Researcher: The target is a bacterial YCII-related domain-containing protein: MKGEKTMKYYVLEGTFVKNLPDKSELQKAIDEHLEYLKKGFNDGSILVSGPKIETGGGIIVVKCEDINKFCSDDPLVKAGIQEYRISEFKLHDCQSYLKDWFEQ

The starting design is a 70-residue minibinder: NSMSSEERKEMIKMLDKLIDVVMEALSELQKGEENNEFGFSPEEYEAIESYYHGMLWQLFIALYDVEQAQ

A model of the two together, with the target as the first chain:
């Protein structure tokens, strides 16, 4: 029921804004973002992430209770450098070696 | 024993210089767009700009990875 917190599954697509800050600000935000993703991998919320080919931003597969907080806590979003497109999905099928991530 | 401290420092310097080159190229593209110097459509400017964003993204990730290898 909607009155209880449940984990939901998302694909996030990050896209850079047109006007990037200077080099030092951009480097700081990217470094902090990569550390933020490490925490998501360490606590199991992120299954996979990677940069998009030939554009800024990346793809993240994540499970969480509050996707808007996950996105707003991202240092690239806080710095105004990256925006997320959020796609919720429900598991239908996956490789057997991935089932534990979805069942946790 | 894989990469010496000296080799790592040289890699960092190289990545840092490449970032400078790409950021300068992006700045020149944007200046040319403002001055209408290249005759590209807005869609063409956006596509080339996105390509430079991708290059910067990859270079900063590579730099982070080299720095974290210690």
């Amino acid at each position: 029921m909607k009155g209880e917190k449940t984990m939901k599954y998302y694909v996030l697509e990050g896209t850079f804004v047109k006007n990037l800050p200077d080099k030092s600000e951009l480097q700081k935000a990217i470094d902090e973002h990569l550390e933020y993703l490490k925490k998501g991998f360490n606590d199991g919320s992120i299954l996979v992430s990677g940069p998009k080919i030939e554009t800024g931003g990346g793809i993240i597969v994540v499970k969480c209770e509050d996707i808007n907080k996950f996105c707003s806590d991202d240092p690239l979003v806080k710095a105004g450098i990256q925006e997320y497109r959020i796609s919720e999905f429900k598991l239908h099928d996956c490789q057997s070696y991935l089932k534990d991530w979805f069942e946790q | 024993n894989s990469m010496s401290s000296e080799e790592r420092k040289e890699m960092i310097k190289m990545l840092d210089k490449l970032i400078d080159v790409v950021m300068e190229a992006l700045s020149e593209l944007q200046k040319g767009e403002e001055n209408n110097e290249f005759g590209f459509s807005p869609e063409e400017y956006e596509a080339i700009e996105s390509y430079y964003h991708g290059m910067l993204w990859q270079l900063f990730i590579a730099l982070y990875d080299v720095e974290q290898a210690q």

Where do they meet?

Modeller: The structures and binding effects here are all computed, not measured. On binder helix 2, W57 sits in a largely nonpolar pocket that includes target F16, I30, H33, P51 and L76. Binder F60 and Y64 lie along a target helix, from L26 to K38, and binder H53 meets the loop around target K18. Helix 1 pairs acidic side chains with target K18 and K23.

Researcher: Describe the change in predicted affinity from the first step, F to L at position 60.

Modeller: Predicted affinity falls, so the starting design remains the incumbent, the best so far. Leucine still touches target L26, Q27 and I30, but probably covers them less fully than the ring. Binder H53 also loses its packing and hydrogen bond with target K18.

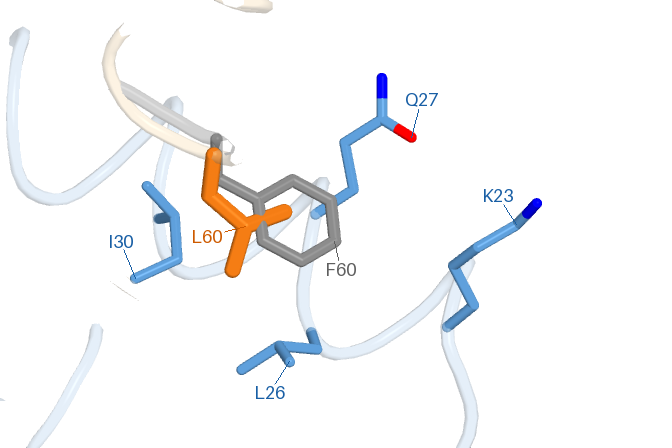
F to L at position 60, with the old side chain gray, the new one orange and target K23, L26, Q27 and I30 blue. Throughout, dashed lines are the polar contacts of just the one model drawn; the text counts only contacts that most of the models share.

Researcher: Do Q to M at position 30, F to A at 60 and L to E at 63 give the target a stronger partner?

Modeller: No, a far weaker one is predicted. Binder M30 picks up target L20, and position 63 stays peripheral. Alanine at 60 reaches only target I30, giving up L26 and Q27. The missing ring is a plausible cause, though the substitutions come together.

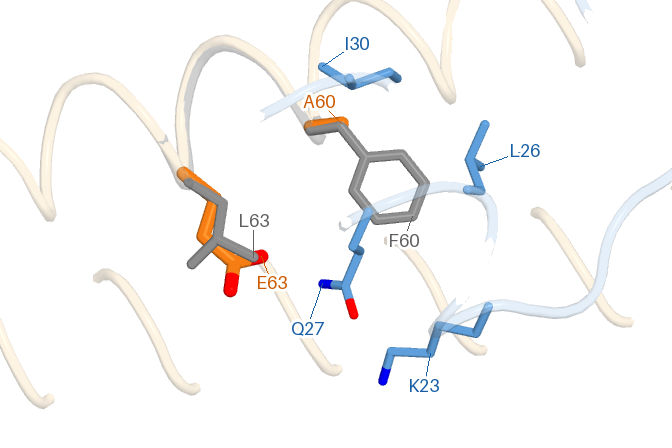
F to A at position 60 and L to E at 63, with target L26, Q27 and I30.

Researcher: Does the variant with Y to N at position 64 retain less affinity than the incumbent?

Modeller: Yes, it is predicted to retain less. Tyrosine lies across target D31, L34, E35 and K38, hydrogen bonding to the last two. Asparagine bonds to target D31 and touches L34, but seems too short to span that stretch of helix.

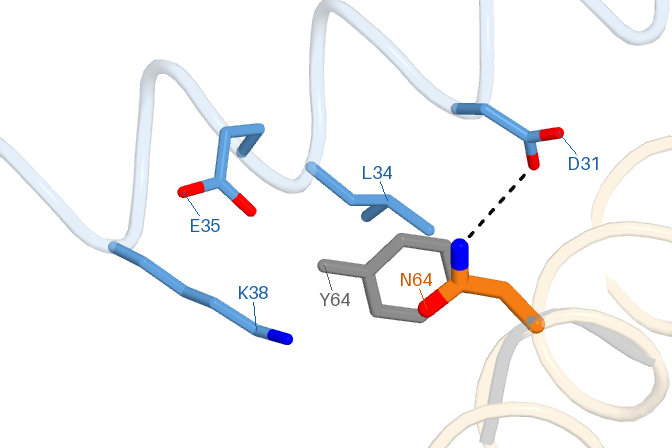
Y to N at position 64, with target D31, L34, E35 and K38.

Researcher: Would W to F at position 57 help or hurt?

Modeller: It helps predicted binding, and this variant becomes the incumbent. Phenylalanine keeps the pocket contacts with target F16, I30, H33, P51 and L76, while losing target G56 and a hydrogen bond to the backbone of G57. Binder S50 now meets target T55, and binder I61 meets target L34. The smaller ring may let the helix settle more snugly.

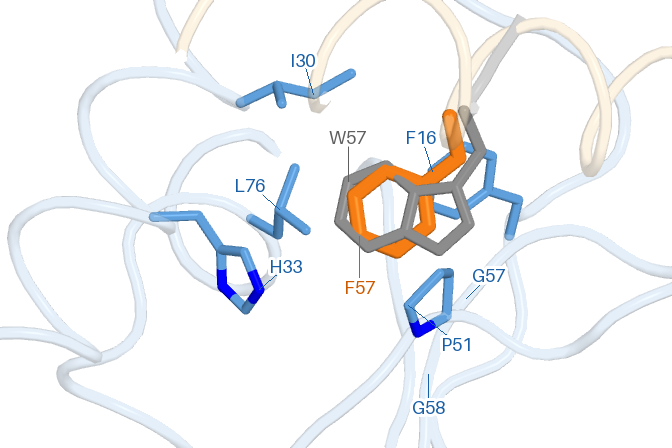
W to F at position 57, with target F16, I30, H33, P51 and L76.

Researcher: Does Q to R at position 58 make this a better binder?

Modeller: No, its predicted binding is about the same, so Q58 stays. Both side chains touch target P51 and hydrogen bond to the backbone of K52 and I53. Arginine adds packing against target I53 without evident benefit.

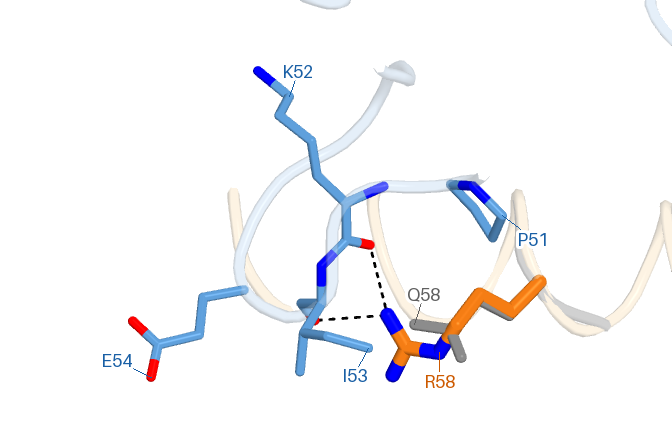
Q to R at position 58, with target P51, K52 and I53.

Researcher: What happens to affinity with L to I at position 56, Q to R at 58 and I to F at 61?

Modeller: Predicted affinity falls. Position 56 only grazes the target, arginine behaves as before, and F61 touches target L34 and P51 just as isoleucine does. The contacts don't explain the loss, though arginine's neutrality alone casts suspicion on the other substitutions.

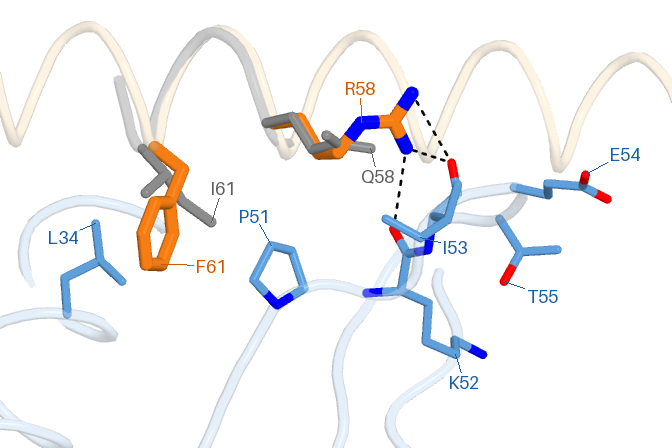
Q to R at position 58 and I to F at 61, with target L34, P51, K52 and I53.

Researcher: Does the target get a stronger partner from L to I at position 26, F to V at 57 and F to V at 60?

Modeller: No, a far weaker one in the prediction, with no reliable bound arrangement. Binder L26 is marginal in the incumbent, whereas the rings occupy the pocket and cover target L26, Q27 and I30. Valines probably leave those surfaces underfilled, and they also suit helices poorly.

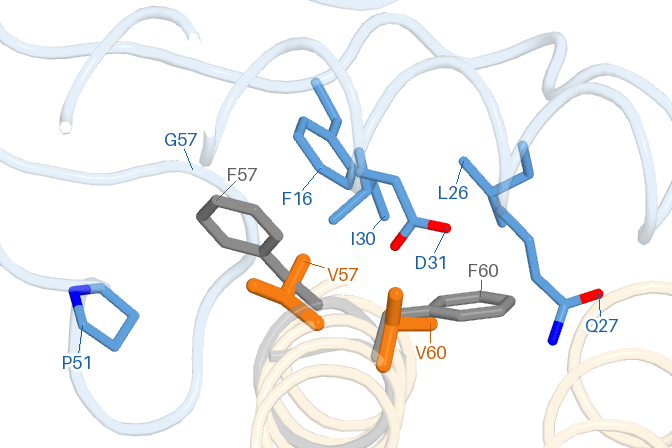
F to V at positions 57 and 60, with target F16, L26, I30 and P51.

Researcher: Is less affinity retained with E to Y at position 49, F to W at 60 and Q to D at 68?

Modeller: Yes, far less, as modelled. Position 49 trades its salt bridge with target K18 for packing, W60 extends to target K23, and D68 gains a salt bridge with target K38. Binder F57 loses target L76, so the bulkier neighbour may shift it within the pocket, but no single cause is isolated. New contacts need not mean a better fit.

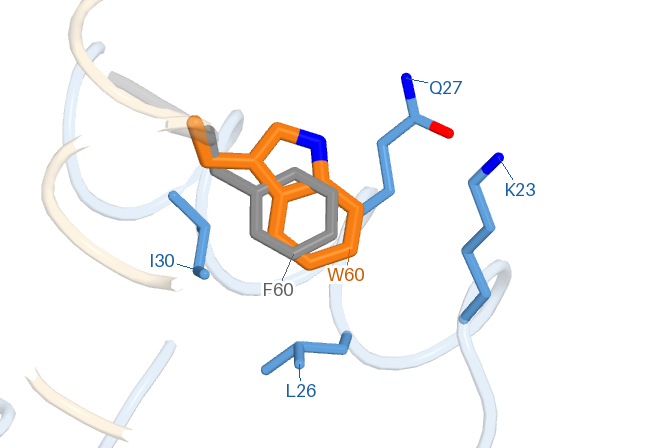
F to W at position 60, with target K23, L26, Q27 and I30.

Researcher: Would I to W at position 19, F to H at 57 and F to E at 60 help or hurt?

Modeller: They hurt predicted binding badly, and the binder can't be placed with confidence. In the incumbent, I19 rests against target K23 and both rings meet target I30. Burying polar histidine and charged glutamate on that greasy surface would probably be costly.

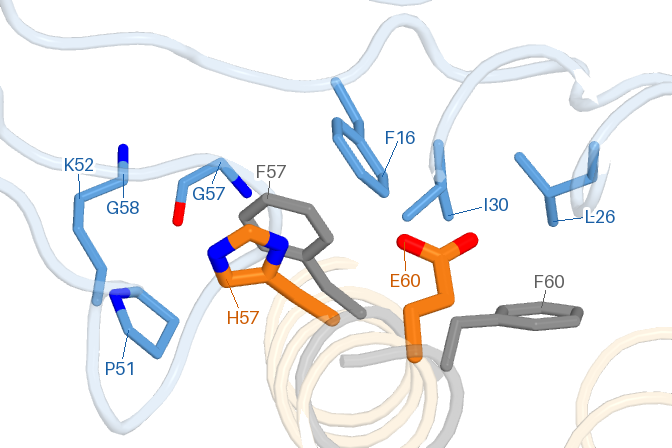
F to H at position 57 and F to E at 60, laid onto the earlier design's pose, with target F16, L26, I30 and P51.

Researcher: Do S to G at position 50, Y to K at 51 and F to L at 57 make a better binder?

Modeller: No, it is predicted to be no different, and the incumbent stands. Positions 50 and 51 loosen their contact with the target loop from E54 to G56. Leucine loses target H33 and L76 but keeps F16, I30 and P51, suggesting that the pocket accepts a sizeable nonaromatic hydrophobe.

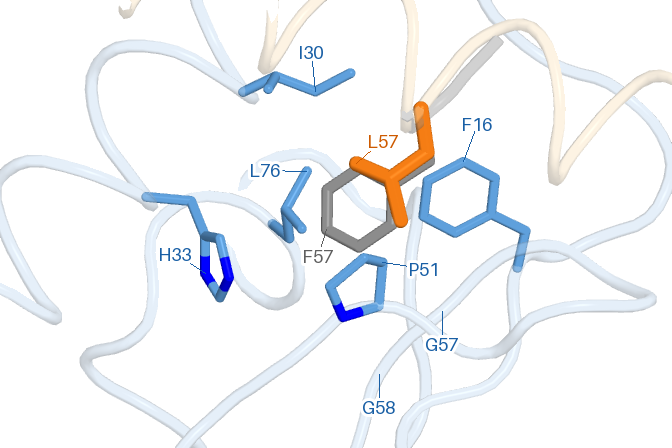
F to L at position 57, with target F16, I30, H33, P51 and L76.

Researcher: Describe the effect of E to D at position 33, F to I at 60 and Y to F at 64.

Modeller: Predicted affinity falls. The shorter D33 loses the salt bridge to target K18, as does binder E49. Isoleucine keeps the same neighbours, while F64 retains its packing but lacks the hydroxyl for bonding to target E35 and K38. Any of these substitutions could contribute.

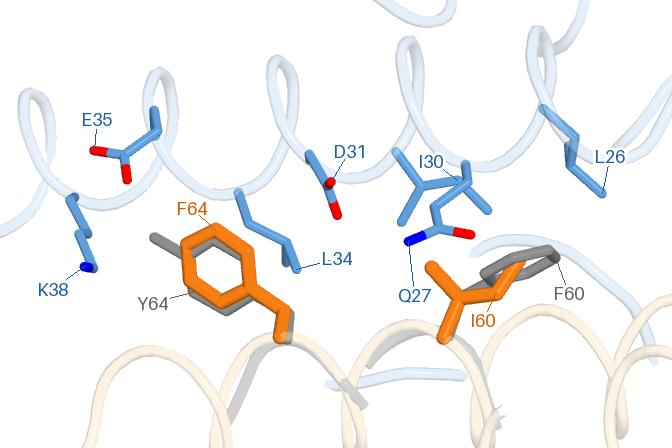
Y to F at position 64 and F to I at 60, with target L26, I30, E35 and K38.

Researcher: Does M to Q at position 23 give the target a stronger partner?

Modeller: No, a weaker one is expected. Both residues lie against target K23, so the contacts offer no clear reason. Methionine may better suit the hydrocarbon stem of that lysine.

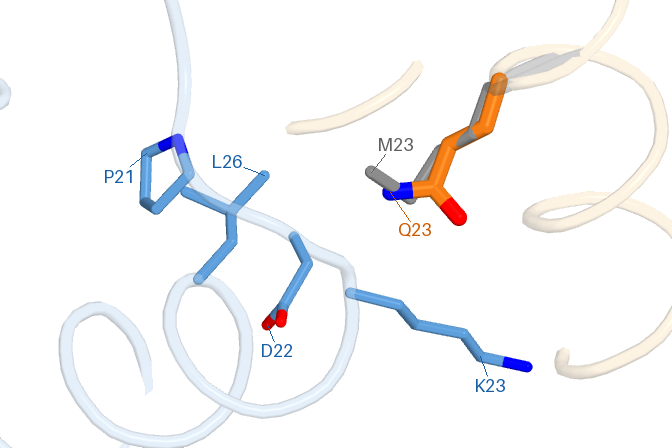
M to Q at position 23, with target D22, K23 and L26.

Researcher: Does the binder retain less affinity with Q to N at position 30, E to A at 33 and F to S at 57?

Modeller: Yes, far less is predicted, and no dependable pose emerges. Binder Q30 is peripheral, but alanine cannot replace the salt bridge from E33 to target K18, and small, polar serine would presumably leave the pocket mostly empty.

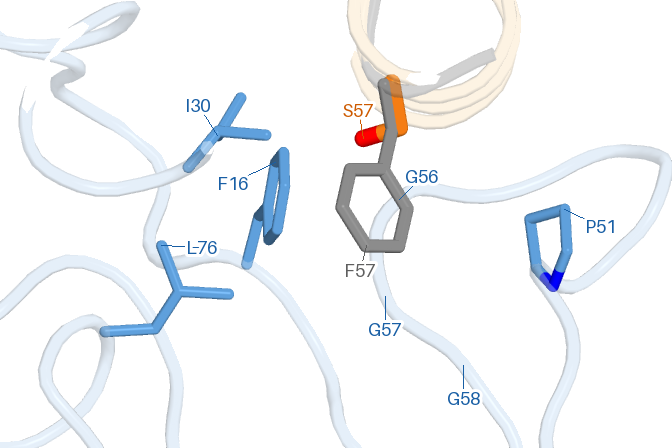
F to S at position 57, laid onto the earlier design's pose, with target F16, I30, P51 and L76.

Researcher: Would D to N at position 16, Y to K at 51 and G to A at 54 help or hurt?

Modeller: They help predicted binding, and all three join F57 in the incumbent. N16 holds target K23 by a hydrogen bond instead of a salt bridge. K51 replaces packing against target E54 with a salt bridge, and the new methyl of A54 meets target E54 and T55. Alanine also favors a helix more than glycine does. K51 forms no such bridge in the earlier variant with G50 and L57, so its value may depend on its neighbours, and the credit belongs to the set.

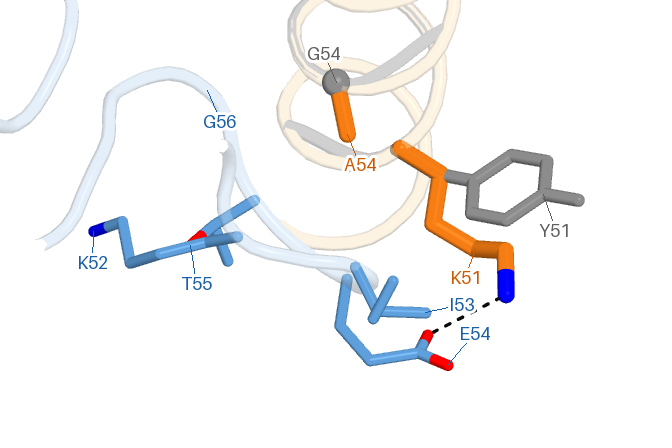
G to A at position 54 and Y to K at 51, with target E54, T55 and G56.

Researcher: Does H to K at position 53 make this a better binder?

Modeller: No, computed binding is much the same. Lysine keeps histidine's contacts with target F16, K18 and L20. It adds a hydrogen bond to the backbone of target V17, which may merely repay the cost of ordering a flexible side chain.

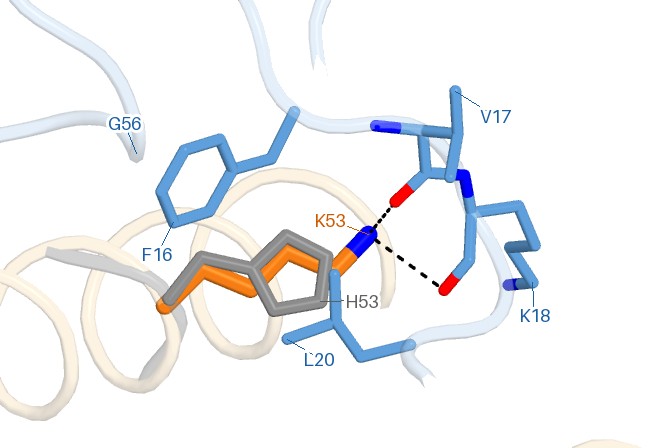
H to K at position 53, with target F16, V17, K18 and L20.

Researcher: How does affinity respond to Q to M at position 58?

Modeller: Predicted affinity holds steady. In this incumbent, glutamine only rests against target P51. Methionine also reaches target I53, but that extra nonpolar contact appears to matter little.

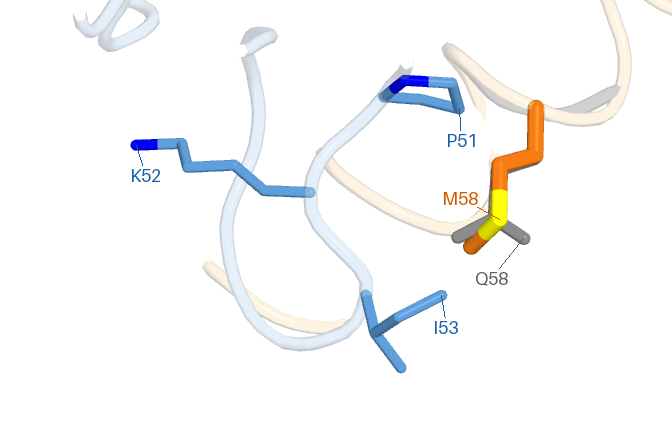
Q to M at position 58, with target P51, K52 and I53.

Researcher: On this incumbent, does Q to R at position 58 make a stronger partner?

Modeller: No, an equivalent one is predicted. Arginine keeps target P51 and restores hydrogen bonds to the backbone of K52 and I53. Those may simply replace bonds to water.

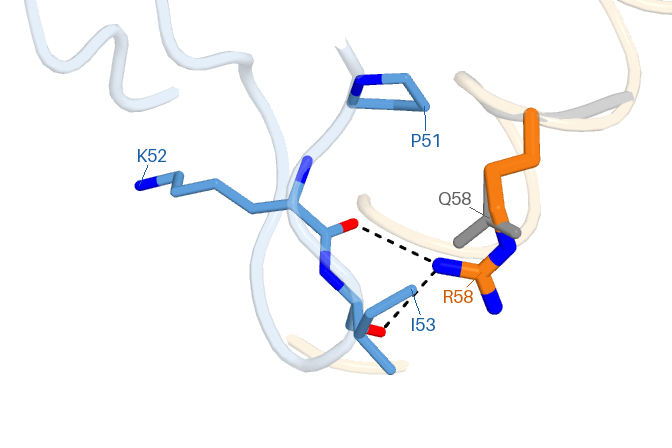
Q to R at position 58, with target P51, K52 and I53.

Researcher: Is less affinity retained with L to Y at position 29, S to G at 50 and H to K at 53?

Modeller: No, modelled affinity is about the same. Position 29 makes no lasting target contact, and K53 behaves as before. Glycine loses packing against target T55, and binder A54 loses target E54. The hydrogen bond from position 50 to target G56 survives, as it joins backbones and needs no side chain.

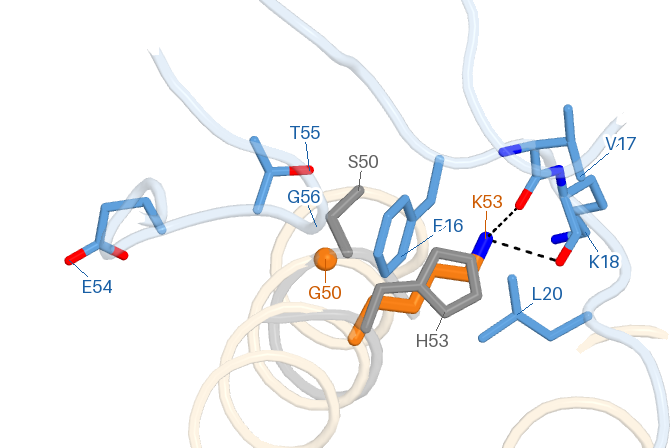
H to K at position 53 and S to G at 50, with target V17, K18, T55 and G56.

Researcher: Would E to L at position 67 help or hurt?

Modeller: Neither, really, according to the prediction. Leucine removes a negative charge near target D31 but finds no stable contact of its own. The repulsion is probably mild, perhaps screened by water.

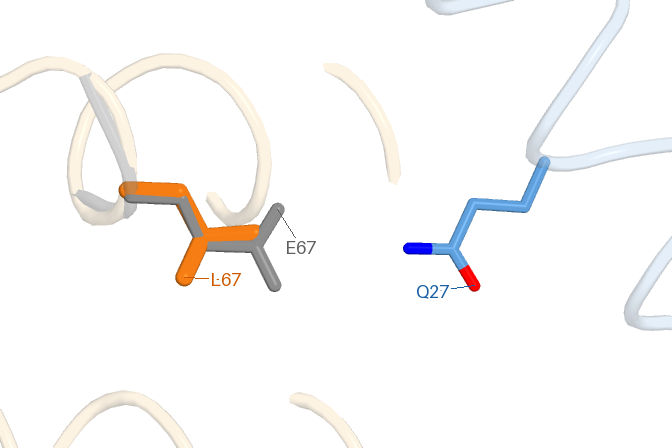
E to L at position 67, with target Q27.

Researcher: Which design is best overall?

Modeller: The incumbent carrying D to N at position 16, Y to K at 51, G to A at 54 and W to F at 57. It is predicted to bind better than the start, with a confidently modelled interface. Its sequence is: NSMSSEERKEMIKMLNKLIDVVMEALSELQKGEENNEFGFSPEEYEAIESKYHAMLFQLFIALYDVEQAQ

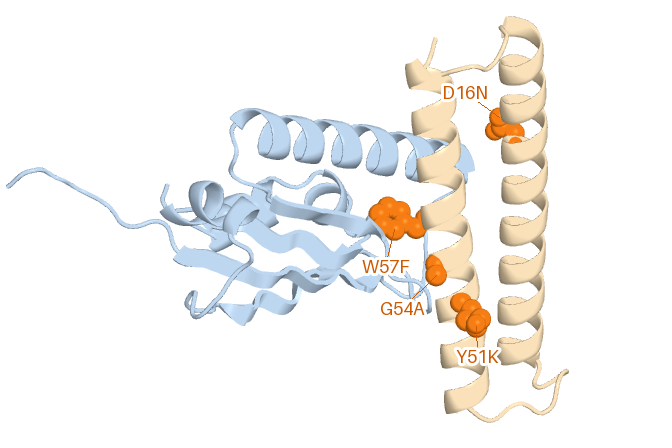
The whole final complex, with the target pale blue, the binder pale orange and side chains that differ from the start as orange spheres.

Researcher: What does this target want from a binder?

Modeller: The predictions favor a well-fitted hydrophobic centre on helix 2. At binder position 57, phenylalanine beats tryptophan, and leucine is tolerated in one combination. Phenylalanine is preferred at 60, tyrosine at 64 for its reach and hydrogen bonds, and methionine over glutamine at 23 on helix 1.

Around that centre, they favor binder N16, K51 and A54 as a set, and the best design keeps acidic side chains facing target K18 and K23. The substitutions at binder 53, 58 and 67 make little difference on their own. The predictions argue against shortening 64, replacing the phenylalanine at 60 and, above all, putting small or polar residues at 57 or 60, although those largest losses all come from combined substitutions.